Mutating a nanobody against a DUF3077 domain-containing protein

An aspartate stood out on the helical face of this DUF3077 domain-containing protein, an acidic side chain at the edge of a largely hydrophobic patch. The binder was a nanobody, and both chains are numbered sequentially here, without an antibody numbering scheme.

Target: MFEKRSQPPSTFEVAATMAAIESLHGTLSMARALVVTGRAIDLAGLDREAARLCAAVACLPGDSGRALLDPLQTLTREVDLLTGCMPRP

Starting nanobody: EVQLVESGGGLVQAGGFLRLSCELRGSDFSLFVMAWFRQAPGKEREFVAGMGSSGYYAEFVKGRFTISRDNAKSTVYLQMSSLKPEDTAIYFCARGLLGLGVRGADEVAYWGRGTQVTVSS

A model of the two together, with the target as the first chain:
């Protein structure tokens, strides 16, 4: 019989993922401010951070990620804002 | 501003085929899971197909529909074949949240306006 339910073992992982979302949001907000003033940013570094976050979210068990829906909506909006500010290659 | 622009809907006889297209504008297409949902009159919007690294489908599709994406055109396609009157609905393009797949409506960040598909007998 598989374990059907356990304590909230994902509370630590959700909190860590939430902190990562907040960190990336701050980084993206700063990057957007730099782009608006014509400063260069590290696009490859931002892509890597986003990929790490996506992997962390994908690894969360069950529906423990429901607490992340609102933060992820906010982060997604910031990604779209930054993308809209960037000059074409 | 993020926009989803659907096209390809229309009237078709049972057994026929259609290809729906959805172009994502104002966003980085490659980061997000894209999906199709549908809503028949008086029914809830239901998942049809999603496209992450590969396509995945609702059980009722049973191999009749194929989802694909073209990242260079920021476009996702739904190739529909062997259409039945039961497939009549408004088909909505959907884009997910960063990091999440799409299977339910609560996992959708943006919706298109929808394109009508009508399958006559």
């Amino acid at each position: 019989m598989f374990e059907k339910r356990s304590q909230p073992p994902s509370t630590f992982e959700v909190a860590a993922t939430m902190a990562a979302i907040e960190s990336l949001h701050g980084t993206l907000s700063m990057a957007r401010a730099l782009v608006v003033t014509g400063r260069a940013i590290d696009l490859a570094g931002l892509d890597r951070e986003a990929a790490r976050l996506c992997a962390a979210v994908a690894c969360l068990p069950g529906d423990s990620g429901r607490a992340l829906l609102d933060p992820l909506q906010t982060l997604t909006r910031e990604v779209d804002l930054l993308t809209g500010c960037m000059p074409r290659p | 501003e993020v926009q989803l622009v659907e096209s390809g809907g229309g009237l078709v006889q049972a057994g026929g085929f259609l290809r729906l297209s959805c172009e994502l504008r104002g966003s980085d297409f490659s980061l997000f899971v894209m999906a199709w949902f549908r809503q028949a009159p008086g029914k809830e919007r239901e998942f049809v197909a999603g496209m992450g690294s590969s396509g995945y489908y609702a059980e009722f599709v049973k191999g009749r529909f194929t989802i694909s994406r073209d990242n260079a055109k920021s476009t996702v396609y739904l190739q529909m074949s062997s259409l039945k009157p039961e497939d009549t609905a408004i088909y909505f393009c959907a884009r997910g949240l960063l990091g999440l797949g799409v299977r339910g409506a609560d996992e959708v960040a943006y919706w298109g306006r929808g394109t009508q598909v009508t399958v006559s007998s």

All structures and binding effects below were computed, so they are informed guesses rather than measurements.

At the start, that aspartate, target Asp80, formed a salt bridge with binder Arg95, accepted hydrogen bonds from Ser27 and Tyr110, and lay against Val2. The nanobody's CDR3 loop laid Leu97, Leu98 and Leu100 on the helices, and its Asp106 paired with target Arg66. Each mutant was made from the best design so far, the baseline, and compared with it.

The p.Leu98Lys mutant's affinity probably sank below the baseline. In CDR3, Leu98 had packed on target Cys54 and Leu75, with a backbone hydrogen bond to Thr76. The mutant could not be placed reliably, but burying a charge on this nonpolar surface would plausibly be costly.

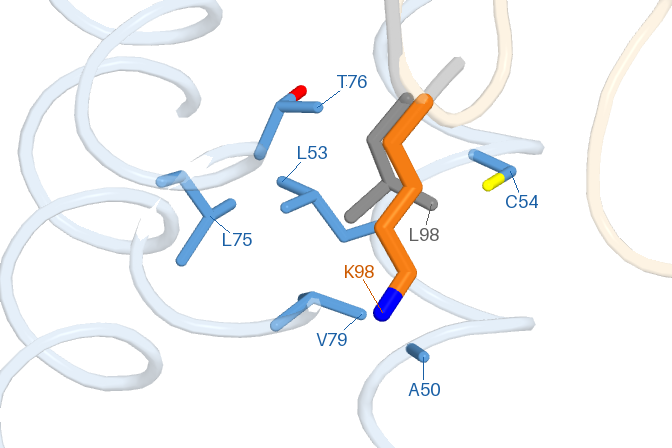
Binder p.Leu98Lys overlaid on the baseline pose near target Cys54, Leu75 and Thr76, with the old side chain gray, the new one orange and target residues blue. The close-ups each come from a single predicted structure, whose polar contacts are dashed; only those that persist from model to model count as bonds in the text.

Predicted engagement of the target by the p.Phe32Trp mutant persisted about unchanged. Phe32, in CDR1, had rested on target Thr76. The tryptophan's position was uncertain, so its contacts could not explain the tie, and the baseline stayed.

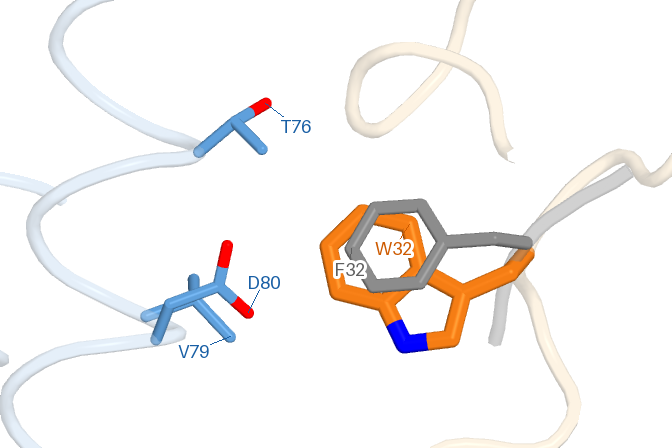
Binder p.Phe32Trp beside target Thr76, Val79 and Asp80.

The sequence containing p.Leu97Asp was predicted to bind more loosely. Leu97 had packed against target Gln73. No dependable pose emerged, though a short, charged carboxylate would be a poor substitute for leucine's hydrocarbon surface.

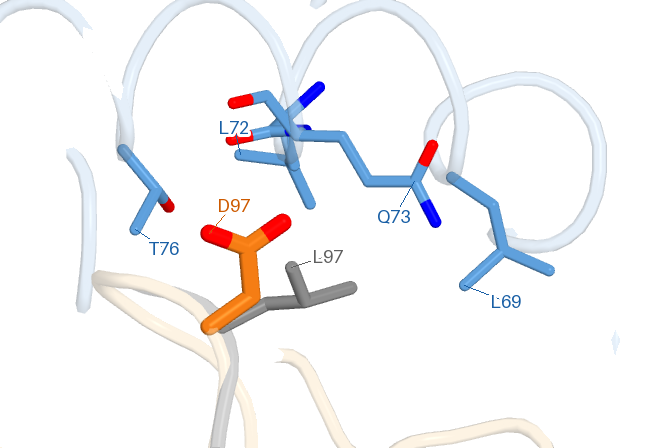
Binder p.Leu97Asp overlaid on the baseline pose near target Leu69, Leu72 and Gln73.

The computed effect of p.Gly104Arg on binding was positive. This CDR3 glycine had made no lasting contact, whereas the arginine packed against target Arg66 despite their like charges. Arginines can stack their flat guanidinium groups, and the added packing may have outweighed the repulsion. This mutant became the baseline.

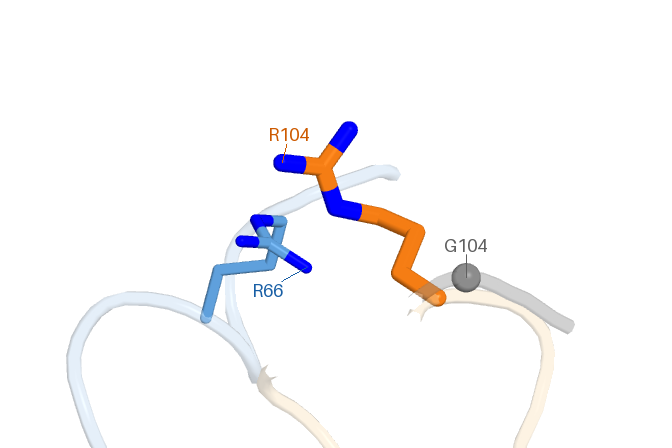
Binder p.Gly104Arg beside target Arg66.

The p.Leu98Pro mutant's affinity probably rose above the baseline. Proline packed on target Leu72, giving up leucine's contacts with Cys54 and Leu75 and the backbone hydrogen bond to Thr76. Binder Leu97 also left Thr76, but Leu31 settled onto target Cys54 and Val79, and Ser27 regained its hydrogen bond to Asp80. The compact ring may have shaped CDR3 while making room for CDR1. The mutation was kept.

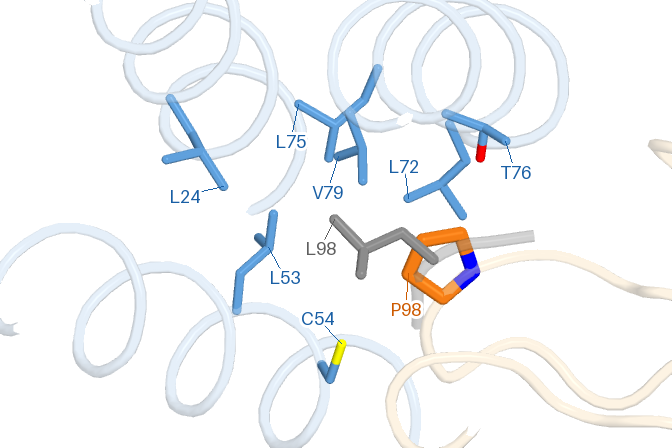
Binder p.Leu98Pro among target Cys54, Leu72, Leu75, Thr76 and Val79.

Modelled engagement by the p.Leu97Arg mutant waned sharply. By then Leu97 lay across target Leu69, Leu72 and Gln73. The arginine mutant had no trustworthy pose, but with both charges now disfavored, this position appeared to need a nonpolar side chain.

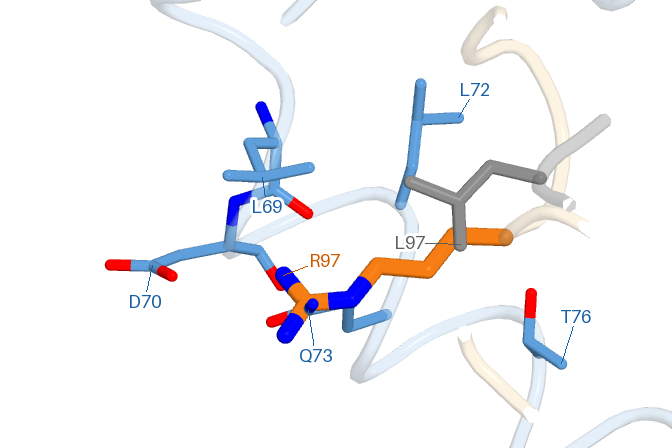
Binder p.Leu97Arg overlaid on the baseline pose near target Leu69, Leu72 and Gln73.

The sequence containing p.Glu107Val was expected to bind far more loosely. Glu107, in CDR3, had packed on target Arg66 and Leu69 and formed a salt bridge with Arg66. The mutant's placement was unresolved, but valine cannot form that bridge, which may have mattered especially with binder Arg104 adding positive charge nearby.

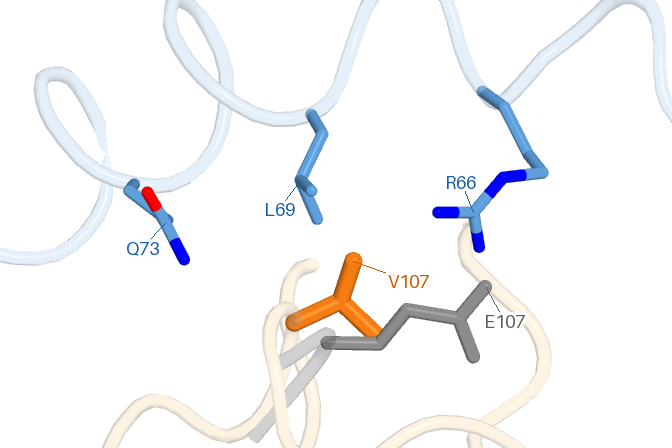
Binder p.Glu107Val overlaid on the baseline pose near target Arg66 and Leu69.

The predicted effect of p.Phe32Arg was strongly negative. The phenyl ring had covered target Thr76, and no convincing pose was found without it. A flexible, charged side chain was presumably ill suited to covering the threonine's methyl group.

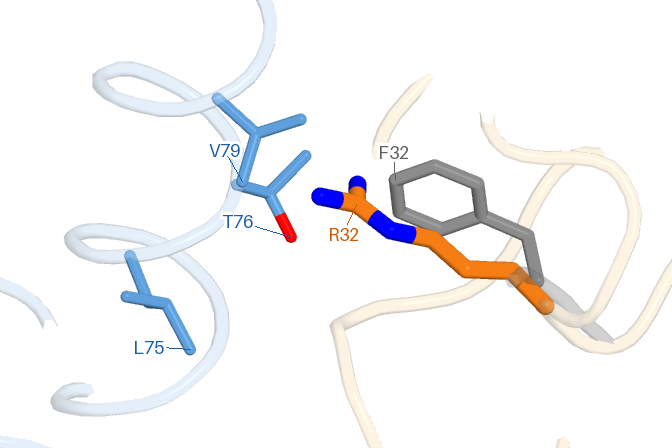
Binder p.Phe32Arg overlaid on the baseline pose near target Leu75, Thr76 and Val79.

The p.Ser27Asp mutant's affinity probably fell far below the baseline. The CDR1 serine had hydrogen-bonded to target Asp80. Although the new arrangement was uncertain, replacing a hydroxyl donor with a carboxylate would likely turn that attraction into repulsion.

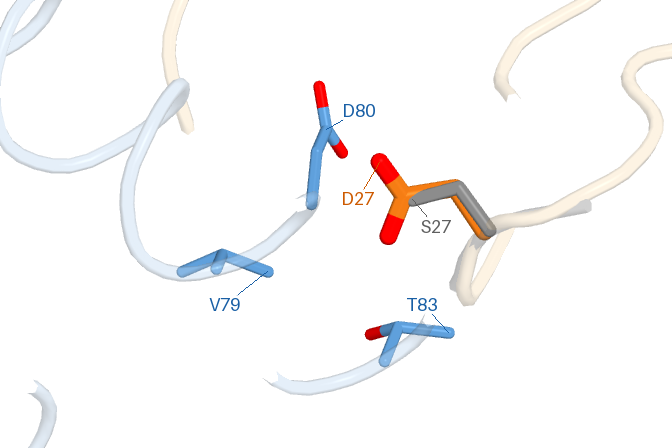
Binder p.Ser27Asp overlaid on the baseline pose near target Val79, Asp80 and Thr83.

Computed engagement by the p.Asp106Val mutant held roughly steady. In this baseline, Asp106 only grazed target Gln73, and valine merely brushed Leu69 and Gln73. Binder Glu107 lost its salt bridge to Arg66 without an evident penalty, a hint that the bridge alone did not explain the value of Glu107. The baseline was retained.

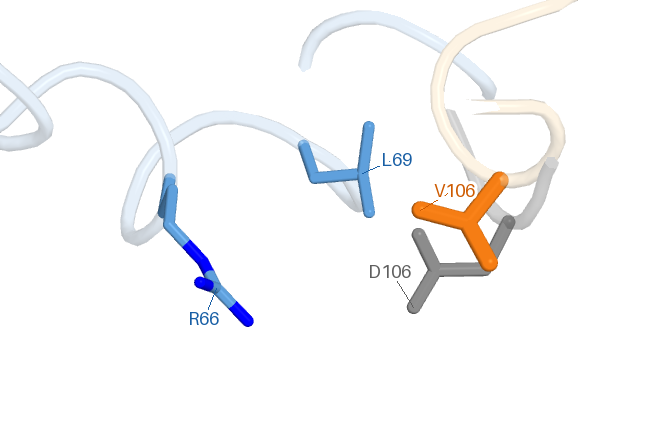
Binder p.Asp106Val near target Arg66 and Leu69.

The sequence containing p.Tyr110Asn was predicted to bind much more tightly. Tyr110, at the end of CDR3, no longer held its original hydrogen bond to target Asp80, and neither it nor the asparagine touched the target consistently. The contacts therefore did not explain the gain, though an effect on loop shape was possible. This became the baseline.

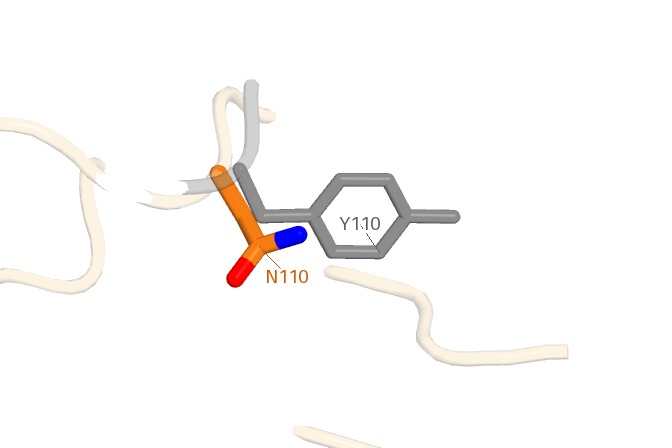
Binder p.Tyr110Asn, with no target residue close enough to be drawn.

The modelled effect of p.Phe32Trp, made on this newer baseline, was negative. Tryptophan packed on target Thr76 as phenylalanine had, but binder Leu31 lost its hold on Ala50 and Cys54. The larger ring may have displaced its neighbor. When the same mutation had tied earlier, Leu31 had not yet settled on that surface.

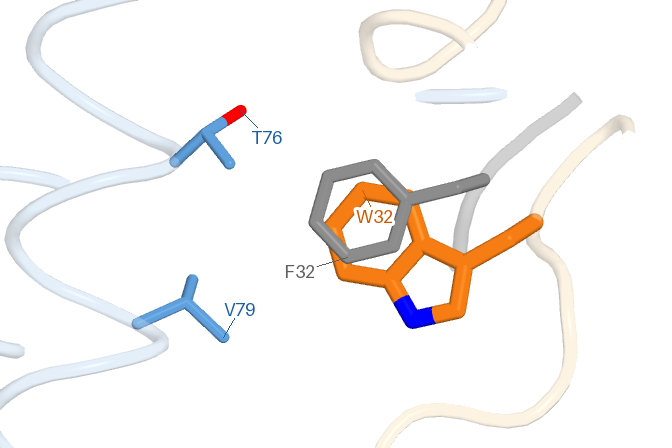
Binder p.Phe32Trp beside target Thr76 and Val79.

The p.Leu97Asn mutant's affinity probably dropped far below the baseline. Leucine had spanned target Leu69, Leu72 and Gln73, and the mutant could not be positioned with confidence. Asparagine is neutral and similar in size, so lost hydrophobic packing was the simplest reading of all the substitutions here.

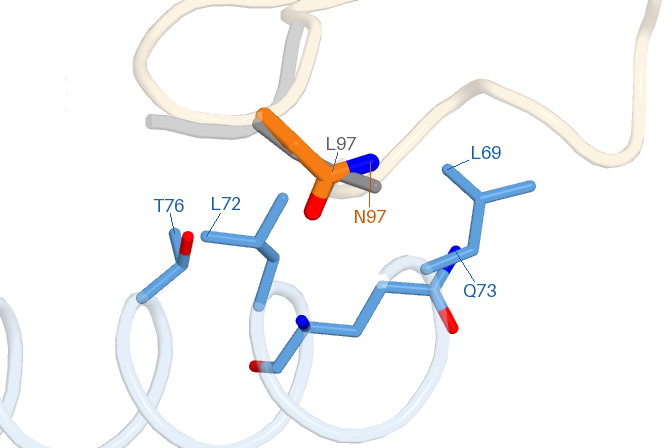
Binder p.Leu97Asn near target Leu69, Leu72, Gln73 and Thr76.

Predicted engagement by the p.Arg95Lys mutant weakened greatly. Lysine preserved the salt bridge from the base of CDR3 to target Asp80, yet binder Leu97 slipped off Leu69, and binder Asp28 came near the like-charged target Asp47. Charge alone seemed insufficient, perhaps because arginine's reach and broad hydrogen-bonding group set the nanobody's angle.

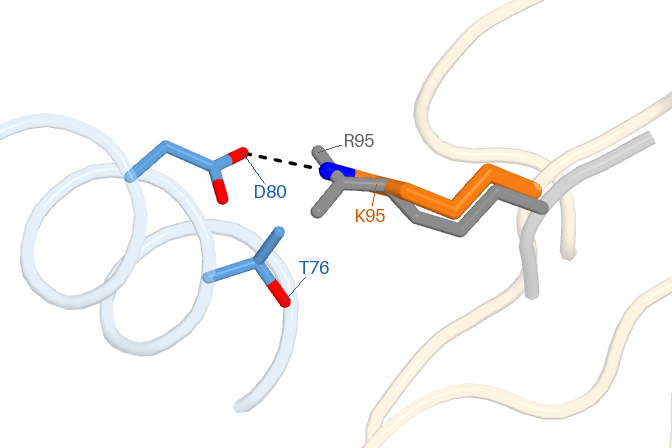
Binder p.Arg95Lys beside target Thr76 and Asp80.

The sequence containing p.Pro98Ile was expected to bind much more loosely. Isoleucine traded proline's contact with target Leu72 for packing on Leu75 and a restored backbone hydrogen bond to Thr76. However, binder Leu31 left Ala50 and Cys54, and Leu100 left Gly65. As with leucine, a bulkier side chain here apparently came at its neighbors' expense.

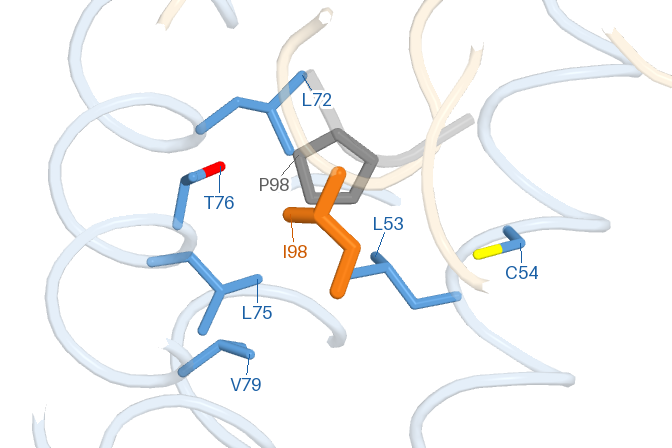
Binder p.Pro98Ile among target Cys54, Leu72, Leu75 and Thr76.

The computed effect of p.Gly26Trp was about neutral. This CDR1 glycine had only skimmed target Thr83 and Arg88. Tryptophan packed on Arg88, but binder Asp28 approached target Asp47, and the repulsion may have offset the new contact. The mutation was not kept.

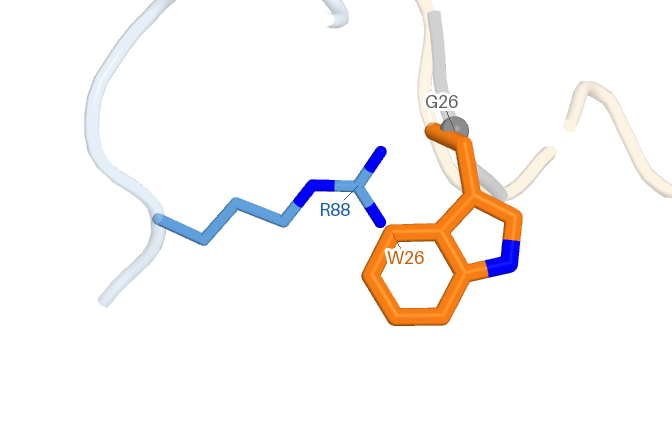
Binder p.Gly26Trp beside target Arg88.

The p.Asp28Pro mutant's affinity probably climbed above the baseline. Asp28 had scarcely reached target Val79 and Thr83, whereas proline packed on Val79. A nonpolar ring suits valine, and it may also have stiffened CDR1 while removing a charge that could stray toward target Asp47. The mutation was carried forward.

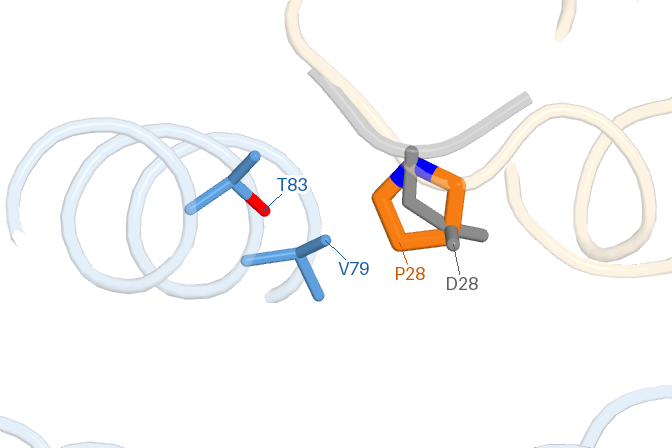
Binder p.Asp28Pro beside target Val79 and Thr83.

The best design overall combined p.Asp28Pro, p.Leu98Pro, p.Gly104Arg and p.Tyr110Asn. It was predicted to bind far better than the starting nanobody, with a confidently modelled interface.

Final nanobody: EVQLVESGGGLVQAGGFLRLSCELRGSPFSLFVMAWFRQAPGKEREFVAGMGSSGYYAEFVKGRFTISRDNAKSTVYLQMSSLKPEDTAIYFCARGLPGLGVRRADEVANWGRGTQVTVSS

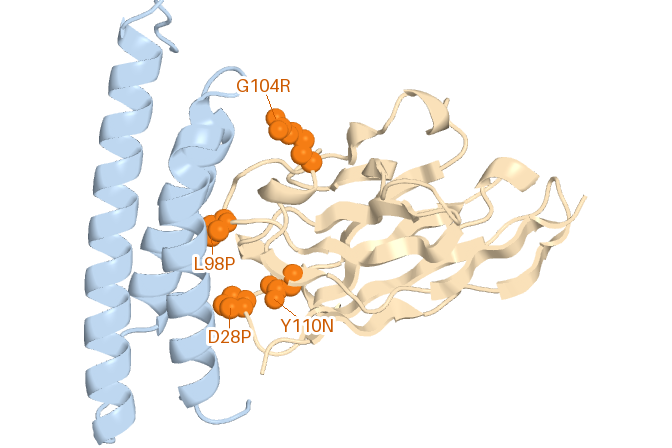
The final complex, with the target pale blue, the binder pale orange and side chains that differ from the start as orange spheres.

The predictions favored a nonpolar center with polar partners at either end. Target Asp80 was best met by arginine at binder position 95 and a small hydrogen-bond donor at 27. Target Arg66 paired with binder Glu107 and the more dispensable Asp106, while Arg104 packed alongside. Between them, binder Leu97 and Leu100 covered the surface around target Leu69 and Leu72, Phe32 covered Thr76, and Leu31 covered Ala50, Cys54 and Val79, although Leu31 and Leu100 were never mutated. Proline was preferred at 28 and 98, and asparagine over tyrosine at 110 for reasons the contacts left open.

The predictions argued against polar or charged residues at binder position 97, positive charge at 32 or 98, an acid at 27, lysine at 95 and valine at 107. They also disfavored extra bulk at 32 or 98 that cost Leu31 its place on the target.